This target is a ParE-like toxin domain from a bacterial type II toxin-antitoxin system, a family of toxins normally held in check by a partner antitoxin. The binder is a nanobody, a single antibody domain that reaches its target mainly through three loops, CDR1, CDR2 and CDR3. Structures and rankings alike are computed: they reflect predicted interface quality, and no experiment stands behind them.

Target sequence: MSYKDSYHPRVKSDLKKIDIGAAREIHDIHVEIILKNPYVPEELYGDLKGVRSYHFKKNKVDYRIAYSINDNEKVIYFLMIGKRENFYEILRRRLT

Starting binder sequence: EVQLVESGGGLVQAGGSLRLSCVASGIPVGWFEFAWYRQPPGNERDWVATITSTSTKYADSVKGRFTVSRDNAKNTLYLQMNSLEPEDTATYYCWDDFGEIWGQGTLVTVSS

Modelled complex:
Amino acid sequence: MSYKDSYHPRVKSDLKKIDIGAAREIHDIHVEIILKNPYVPEELYGDLKGVRSYHFKKNKVDYRIAYSINDNEKVIYFLMIGKRENFYEILRRRLT
Amino acid sequence: EVQLVESGGGLVQAGGSLRLSCVASGIPVGWFEFAWYRQPPGNERDWVATITSTSTKYADSVKGRFTVSRDNAKNTLYLQMNSLEPEDTATYYCWDDFGEIWGQGTLVTVSS
Repeated sequence: MSYKDSYHPRVKSDLKKIDIGAAREIHDIHVEIILKNPYVPEELYGDLKGVRSYHFKKNKVDYRIAYSINDNEKVIYFLMIGKRENFYEILRRRLT
Repeated sequence: EVQLVESGGGLVQAGGSLRLSCVASGIPVGWFEFAWYRQPPGNERDWVATITSTSTKYADSVKGRFTVSRDNAKNTLYLQMNSLEPEDTATYYCWDDFGEIWGQGTLVTVSS
């Protein structure tokens, strides 16, 4: 049974800050990888426990996709998408 | 850079069916919210239906008659309209939340 995607309200803004080609790749490739194998990316620790982070590179830019899994509803809730720099600090603020 | 193009409008008898298409370019269709609106002649643009990855919602006037769906491979959103009534006569527009853009519209005329 495949998962459905859903998005934190700020993820639209996250994606608008990213080059449109990279955003399309995220949708067509990386979101699909996550939906098919959501437990493969490692779970974070500490105050981010329950959140997983998927990593990829495009044009020498390191990206992060943070999400949580609602296994009861079969929904992946995407929390933040962005470049590596300060990603987890910003994510913590978004979640508090 | 982002463009939405509606098609499939036309003249149809009351009780009939039509399927409208909205093809997106420049962005994936319906990434966040994707919606159909309609503008009856001489009236304001009214909401018809919205689709997200987890839900669909419909205006009360079209529930049970209209179905919204998407085909990610074709980057296309559909509106299946059944049991059409003369009151469904309007120009139909698609709206994409991510691109914050409208299509140009496709005219649907339902005759009695």

Numbering counts straight along each chain, not by an antibody scheme.

The site on the target combines helices with a nearby strand. Leu15, Ile20, Ala23 and Ile26 offer nonpolar surface, Tyr7 and His27 add rings, Lys12 and Lys16 bring positive charge, and Asp5 brings negative charge. In the starting model, the binder's CDR1 lays Trp31 and Phe32 over the nonpolar part. Ser53 in CDR2 meets Asp5, while Asp97 and Glu100 in CDR3 pair with the two lysines.

## Step 1: Phe32 and Ser53

The edits are aspartate in place of Phe32 in CDR1 and asparagine in place of Ser53 in CDR2. Together they underperform the starting design in silico, so it remains the running best. Phe32 packs against the target's Tyr7, Val11, Lys12 and Leu15, and Ser53 hydrogen-bonds to Asp5. The model gives no reliable placement for either replacement. A charged group probably suits Val11 and Leu15 poorly, but the pair cannot be separated.

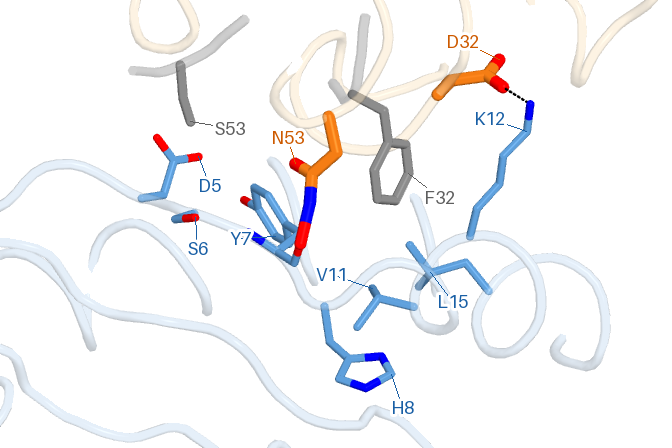
Aspartate in place of Phe32 and asparagine in place of Ser53, with the old side chains gray, the new ones orange, and target residues including Asp5, Tyr7, Lys12 and Leu15 blue. Dashes in these pictures mark polar contacts in a single prediction; the text follows the consensus of the predictions, so the two can differ.

## Step 2: Phe32

The edit is tyrosine in place of Phe32. It ranks lower than the running best, which is unchanged. The original ring packs on Tyr7, Val11, Lys12 and Leu15; where the new one sits is too uncertain to read. Tyrosine keeps the ring but adds a polar hydroxyl, which may be unwelcome beside Val11 and Leu15.

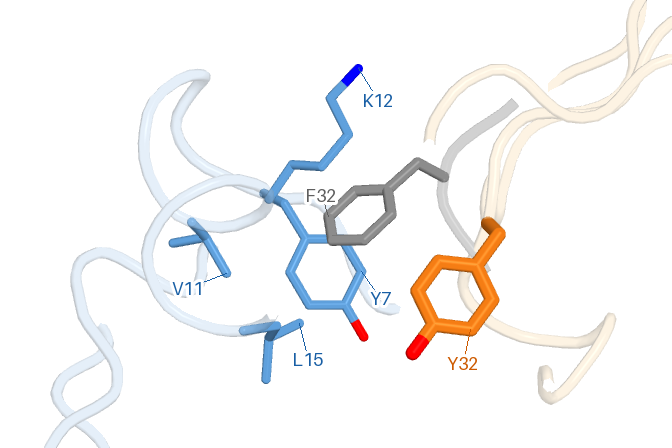
Tyrosine in place of Phe32, laid onto the earlier design's pose, near target residues Tyr7, Val11, Lys12 and Leu15.

## Step 3: Asp97

The edit is glutamate in place of Asp97 in CDR3. It is predicted to weaken binding, and the running best stands. Asp97 forms a salt bridge with the target's Lys12. Glutamate carries the same charge on a longer side chain, so length may be the problem, though the model offers no dependable view of the new contact.

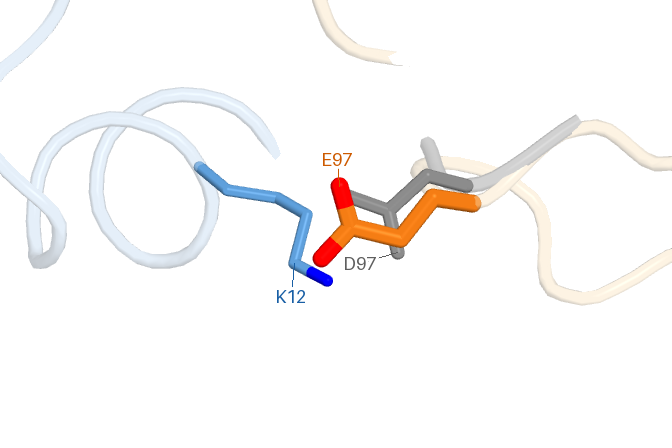
Glutamate in place of Asp97, laid onto the earlier design's pose, beside target residue Lys12.

## Step 4: Ser53 and Phe98

The edits are arginine in place of Ser53 and leucine in place of Phe98 in CDR3. The pair outperforms the running best in silico, and both are carried forward. Ser53 bonds only with Asp5; Arg53 forms salt bridges with Asp5 and Glu32, and also hydrogen-bonds to and packs on His27. Leu98 keeps Leu15 and gains Lys12, but gives up Phe98's contacts with Lys16. The whole binder shifts, and Pro28 moves from His27 to Ala23. Positive charge near two acids is a plausible benefit, but neither edit is tested alone.

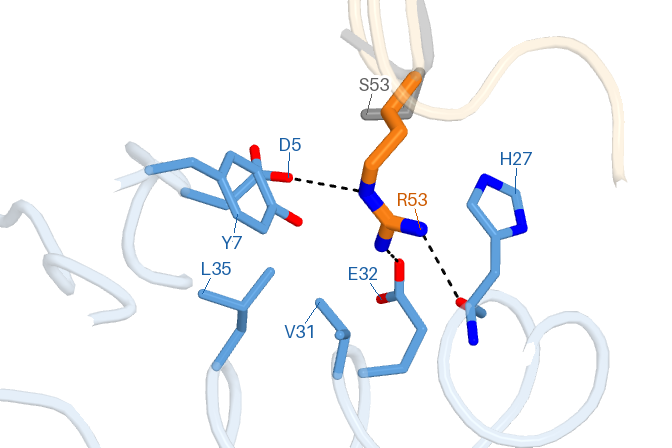
Arginine in place of Ser53, with the old binder laid onto the new pose, near target residues Asp5, His27 and Glu32.

## Step 5: Pro28

The edit is valine in place of Pro28 in CDR1. It ranks far higher than the running best and is carried forward. Pro28 packs on the target's Ala23 and Arg24; Val28 keeps both and adds His27. Elsewhere, Asn75 in the framework gains a hydrogen bond to Arg24, and Leu98 packs on Lys16 again. Valine's nonpolar side chain seems to suit this patch, although such modest changes in contact do not fully account for so large a gain.

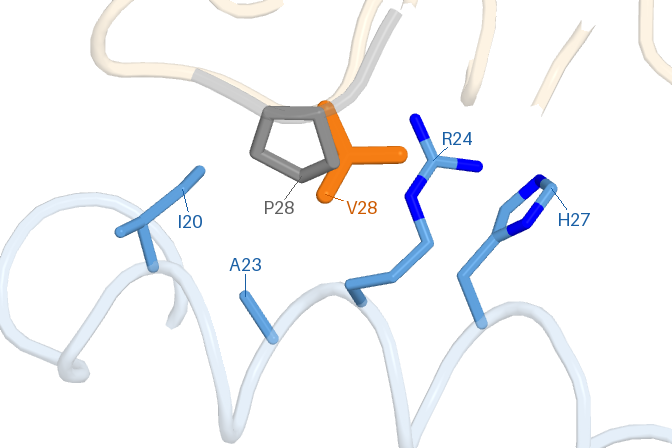
Valine in place of Pro28, near target residues Ile20, Ala23, Arg24 and His27.

## Step 6: Asp97

The edit is threonine in place of Asp97. It ranks far lower, leaving the running best as it was. Asp97 holds a salt bridge with Lys12. Threonine has no charge and cannot replace that bridge, which is the likely reason for the drop. Its own placement is not predicted with confidence.

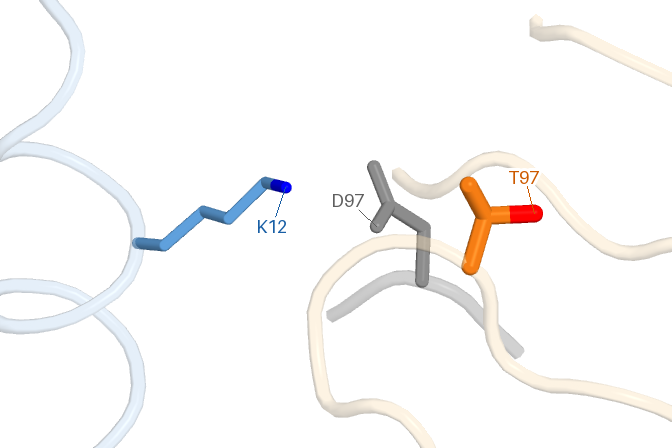
Threonine in place of Asp97, laid onto the earlier design's pose, beside target residue Lys12.

## Step 7: Trp31

The edit is leucine in place of Trp31 in CDR1. Binding is predicted to weaken greatly, and the edit is dropped. Trp31 hydrogen-bonds to Tyr7 and packs on Leu15, Ala23, Ile26 and His27. Leu31 packs only on Tyr7 and His27, with a hydrogen bond from its backbone to His27. Glu100's salt bridge with Lys16 also disappears. Leucine is nonpolar too, so the missing aromatic surface looks like the main loss.

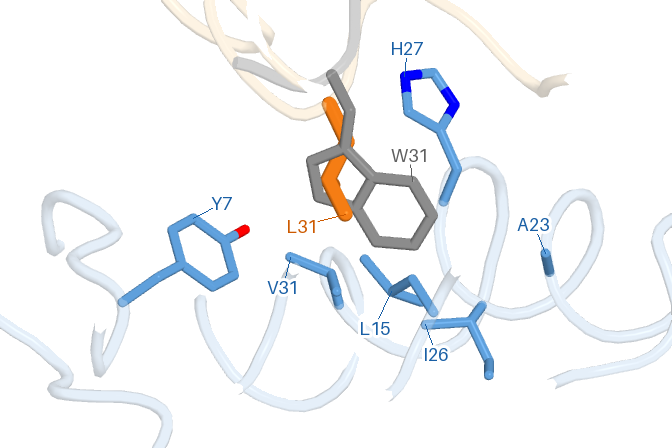
Leucine in place of Trp31, near target residues Tyr7, Leu15, Ala23, Ile26 and His27.

## Step 8: Gly26, Asp97 and Leu98

The edits are isoleucine in place of Gly26 in CDR1, tryptophan in place of Asp97 and glutamine in place of Leu98. The trio severely underperforms in silico, and the running best holds. Gly26 has only slight contact with Ile20, whereas Asp97 bridges to Lys12 and Leu98 packs on Lys12 and Lys16. None of the new side chains is placed reliably. Losing the negative charge at 97 may well contribute, but the three effects cannot be told apart.

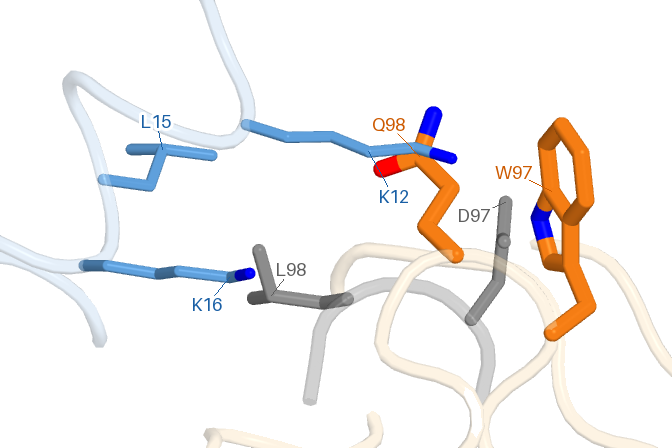
Glutamine in place of Leu98 and tryptophan in place of Asp97, laid onto the earlier design's pose, near target residues Lys12, Leu15 and Lys16.

## Step 9: Trp31

The edit is phenylalanine in place of Trp31. It ranks higher and joins the running best. Phe31 gives up the hydrogen bond to Tyr7 and the packing on Ala23, but packs on Tyr7 and keeps Leu15, Ile26 and His27. Arg53 gains a hydrogen bond to the backbone of His27 and packing on Val31, while framework residue Asn72 gains a hydrogen bond to Arg24. A smaller, wholly nonpolar ring appears to fit this surface better.

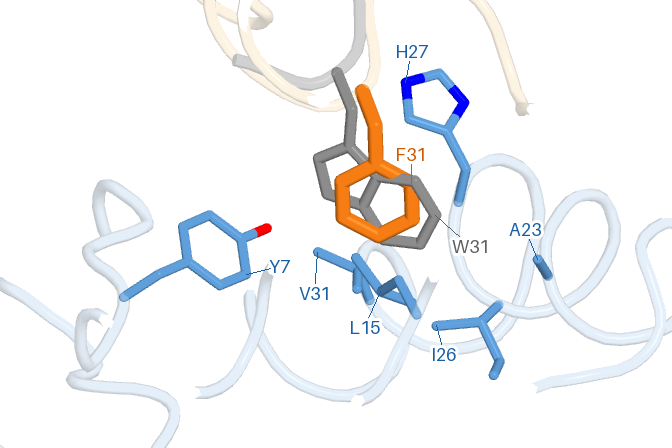
Phenylalanine in place of Trp31, near target residues Tyr7, Leu15, Ala23, Ile26 and His27.

## Step 10: Ile27, Phe31 and Arg53

The edits are arginine in place of Ile27 in CDR1, tyrosine in place of Phe31 and lysine in place of Arg53. Together they rank far lower, so none is kept. Ile27 only grazes Ile20, but Phe31 packs broadly, and Arg53 bridges to Asp5 and Glu32. With no trustworthy pose for the replacements, the contacts cannot show which edit does the damage.

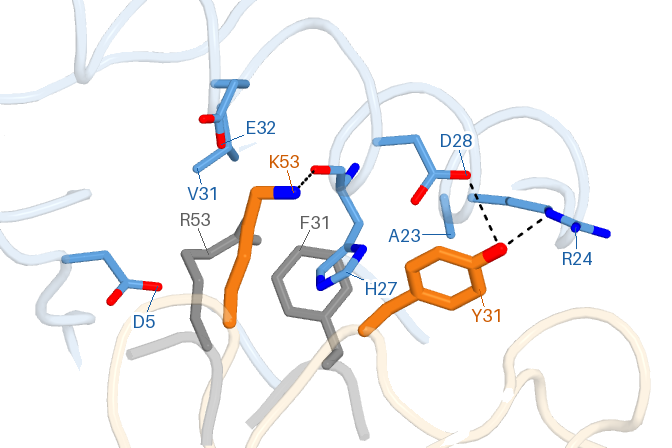
Lysine in place of Arg53 and tyrosine in place of Phe31, near target residues Asp5, His27, Val31 and Glu32.

## Step 11: Thr54, Asp97 and Glu100

The edits are alanine in place of Thr54 in CDR2, glutamate in place of Asp97 and aspartate in place of Glu100 in CDR3. The result is level with the running best, which stays in place. Thr54 has only glancing contact with Lys4 and Asp5, and Ala54 has none that lasts. Glu97 keeps the backbone hydrogen bond to Lys12 but not the salt bridge; Asp100 loses Glu100's bridges to Lys12 and Lys16. The contacts do not explain why so much lost charge pairing costs so little.

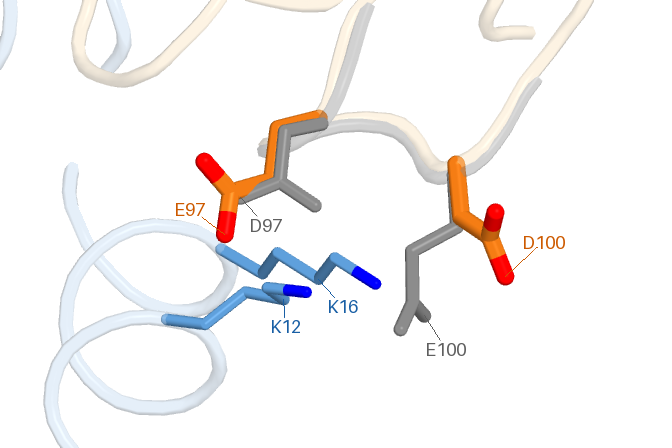
Glutamate in place of Asp97 and aspartate in place of Glu100, near target residues Lys12 and Lys16.

## Step 12: Phe32

The edit is glutamine in place of Phe32. It is predicted to weaken binding greatly and goes no further. Phe32 packs on Tyr7, Lys12 and Leu15; Gln32 retains only Tyr7. A few contacts appear elsewhere, including Ile27 on Lys16, but Asn72 loses its contacts with Arg24 and Asp28. A polar side chain is probably a poor match for Leu15.

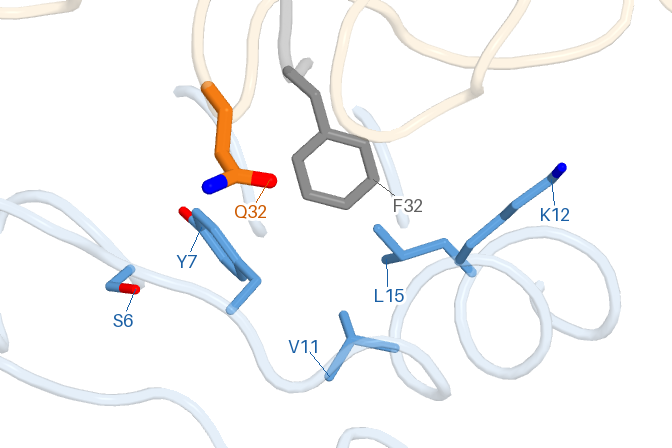
Glutamine in place of Phe32, near target residues Tyr7, Val11, Lys12 and Leu15.

## Step 13: Ile27 and Phe32

The edits are phenylalanine in place of Ile27 and histidine in place of Phe32. The pair falls far below the running best, which is retained. Residue 27 touches Ile20 only lightly in either form. His32 gains a hydrogen bond to the backbone of Asp5 but loses Lys12 and Leu15. Asp97 also loses its salt bridge with Lys12. The polar ring at 32 is the likelier culprit, though the edits are not separated.

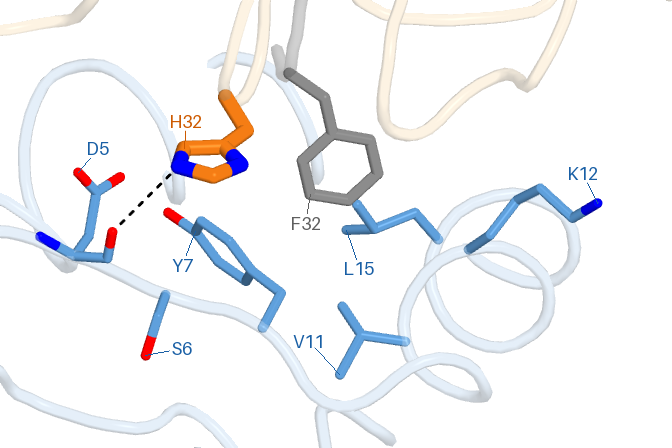
Histidine in place of Phe32, near target residues Asp5, Tyr7, Lys12 and Leu15.

## Step 14: Phe31

The edit is tyrosine in place of Phe31. Alone, it ranks far lower, and Phe31 remains in the running best. Tyr31 still packs on Tyr7, Leu15 and His27 but loses Ile26, and Asn72 no longer packs on Asp28. The added hydroxyl may sit badly in such nonpolar surroundings.

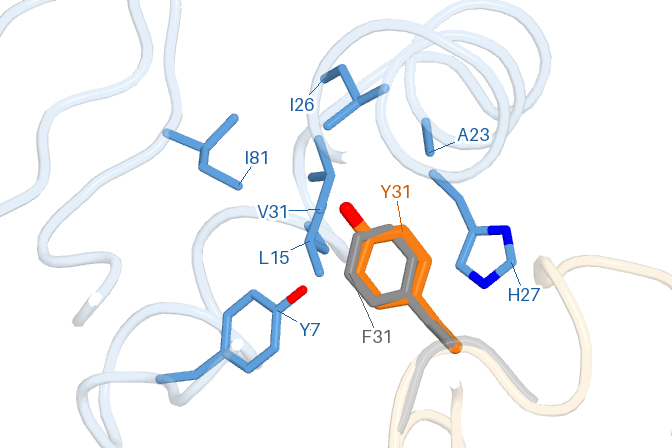
Tyrosine in place of Phe31, near target residues Tyr7, Leu15, Ile26 and His27.

## Step 15: Val28 and Arg53

The edits are proline in place of Val28 and serine in place of Arg53, both returning to starting residues. The pair underperforms by a wide margin in silico, and neither is adopted. Val28 packs on Ala23, Arg24 and His27, while Arg53 bridges to Asp5 and Glu32. Serine cannot supply that charge, a probable part of the loss, but the variant's pose is too uncertain to divide the blame.

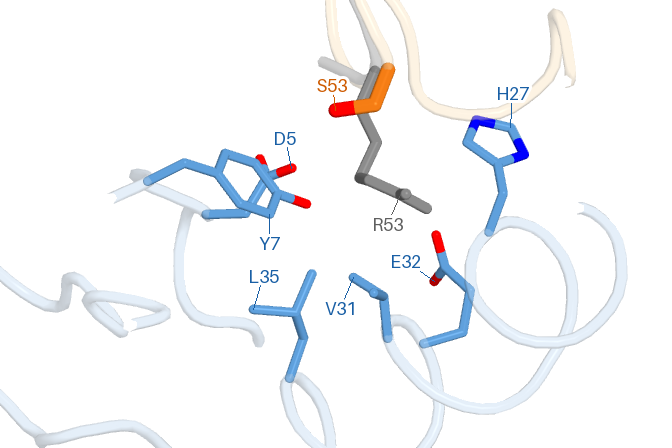
Serine in place of Arg53, laid onto the earlier design's pose, near target residues Asp5, His27, Val31 and Glu32.

## Step 16: Val29, Phe32 and Arg53

The edits are leucine in place of Val29 in CDR1, leucine in place of Phe32 and lysine in place of Arg53. The trio outperforms the running best, and all three are carried forward. Residue 29 merely brushes Arg24 before and after. Leu32 keeps Tyr7, Lys12 and Leu15. Lys53 gives up Asp5 but keeps the salt bridge with Glu32 and the hydrogen bond to the backbone of His27. Thr54 now packs on Lys4 and hydrogen-bonds to Asp5, both backbone and side chain. Lysine's release of Asp5 may open the way for Thr54, but no single edit earns the credit.

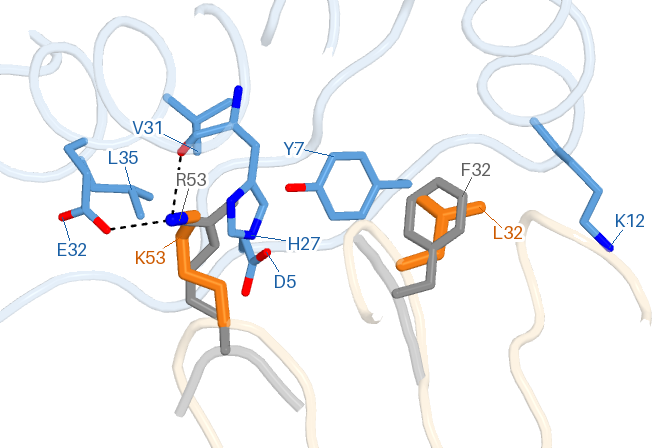
Lysine in place of Arg53 and leucine in place of Phe32, near target residues Asp5, Tyr7, Lys12, Leu15's neighboring helix residue His27, and Glu32.

## Step 17: Thr54

The edit is histidine in place of Thr54. It ranks lower, and the running best keeps its threonine. Thr54's contacts with Lys4 and Asp5 give way to a single hydrogen bond to Glu32. Lys53 gains a hydrogen bond to His27, but Leu32 loses Leu15. The bulkier ring probably cannot fill threonine's small place beside Asp5.

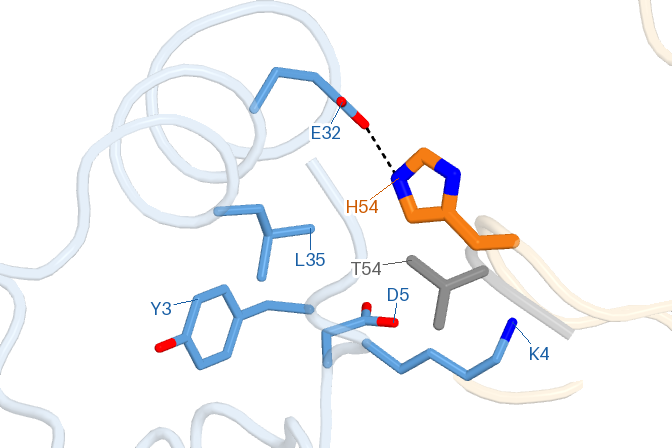
Histidine in place of Thr54, near target residues Lys4, Asp5 and Glu32.

## Step 18: Leu32 and Thr54

The edits are phenylalanine in place of Leu32 and serine in place of Thr54. Together they are predicted to weaken binding, so both are set aside. Phe32 keeps all of Leu32's contacts and adds Val11, yet Ser54 loses the hydrogen bonds to Asp5 and barely meets Lys4. The lost polar contacts at 54 are a reasonable suspect, not a proven one, since the edits arrive together.

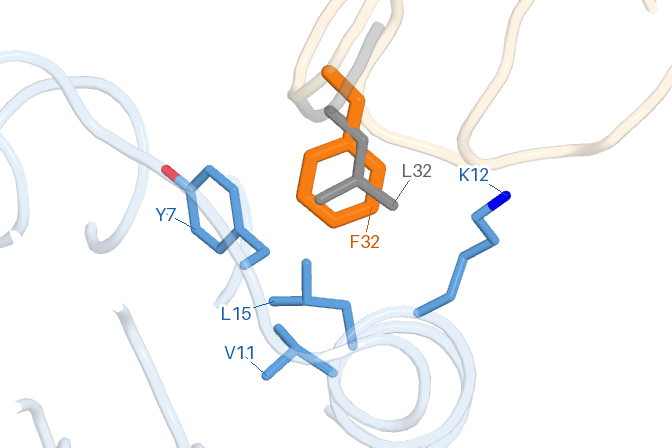
Phenylalanine in place of Leu32, near target residues Tyr7, Val11, Lys12 and Leu15.

## Step 19: Lys53

The edit is tryptophan in place of Lys53. It ranks far lower and is not kept. Lys53 bridges to Glu32, hydrogen-bonds to the backbone of His27 and packs on Val31. Tryptophan has no positive charge to offer Glu32, a likely reason for the fall; its modelled position is unreliable.

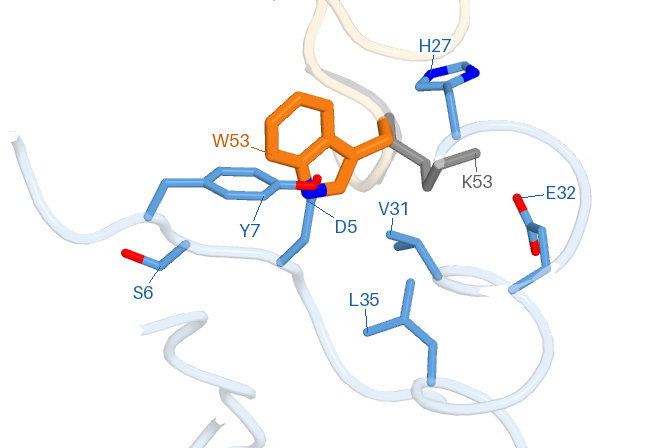
Tryptophan in place of Lys53, laid onto the earlier design's pose, near target residues Asp5, His27, Val31 and Glu32.

## The overall best

The design from Step 16 finishes as the overall best, ranking far higher than the start. It differs by Val28, Leu29, Phe31, Leu32, Lys53 and Leu98.

Final binder sequence: EVQLVESGGGLVQAGGSLRLSCVASGIVLGFLEFAWYRQPPGNERDWVATITKTSTKYADSVKGRFTVSRDNAKNTLYLQMNSLEPEDTATYYCWDDLGEIWGQGTLVTVSS

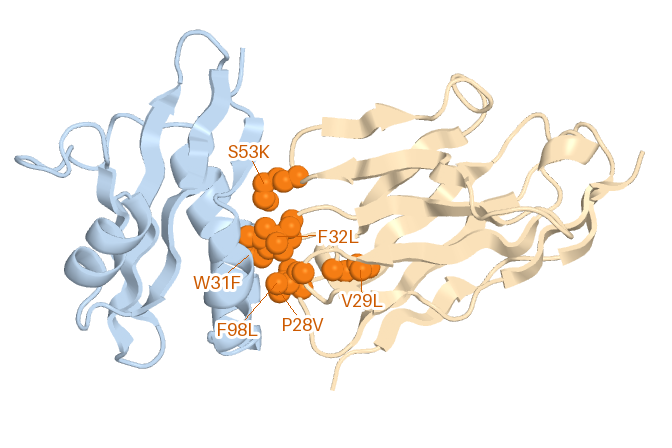
The whole final complex, with the target pale blue, the binder pale orange, and the side chains that differ from the start shown as orange spheres.

## What this target wants from a binder

The predictions favor a nonpolar CDR1 face. Position 28 favors valine over proline, against Ala23, Arg24 and His27. Position 31 wants a nonpolar aromatic ring: phenylalanine ranks above tryptophan, while leucine and tyrosine each fall far behind. Position 32 needs a nonpolar side chain on Tyr7, Lys12 and Leu15. Tyrosine and glutamine fail there alone, and aspartate and histidine fail in pairs; leucine and phenylalanine both serve, with no clean test between them.

In CDR2, position 53 favors positive charge near Glu32. Arginine and lysine both appear in improved designs, though always alongside other edits, and tryptophan alone is strongly disfavored. Threonine at 54 suits Lys4 and Asp5 better than histidine; serine is less certain, because it is tried only with another edit.

In CDR3, Asp97 is the best-supported choice opposite Lys12. Glutamate alone ranks lower, though it is tolerated in one combination, and threonine does far worse. Leu98 belongs to the best design but is never isolated. Glu100 pairs with Lys12 and Lys16, yet its importance remains open. Above all, the predictions advise against polar groups in the CDR1 patch and against losing the charges that face Lys12 and Glu32.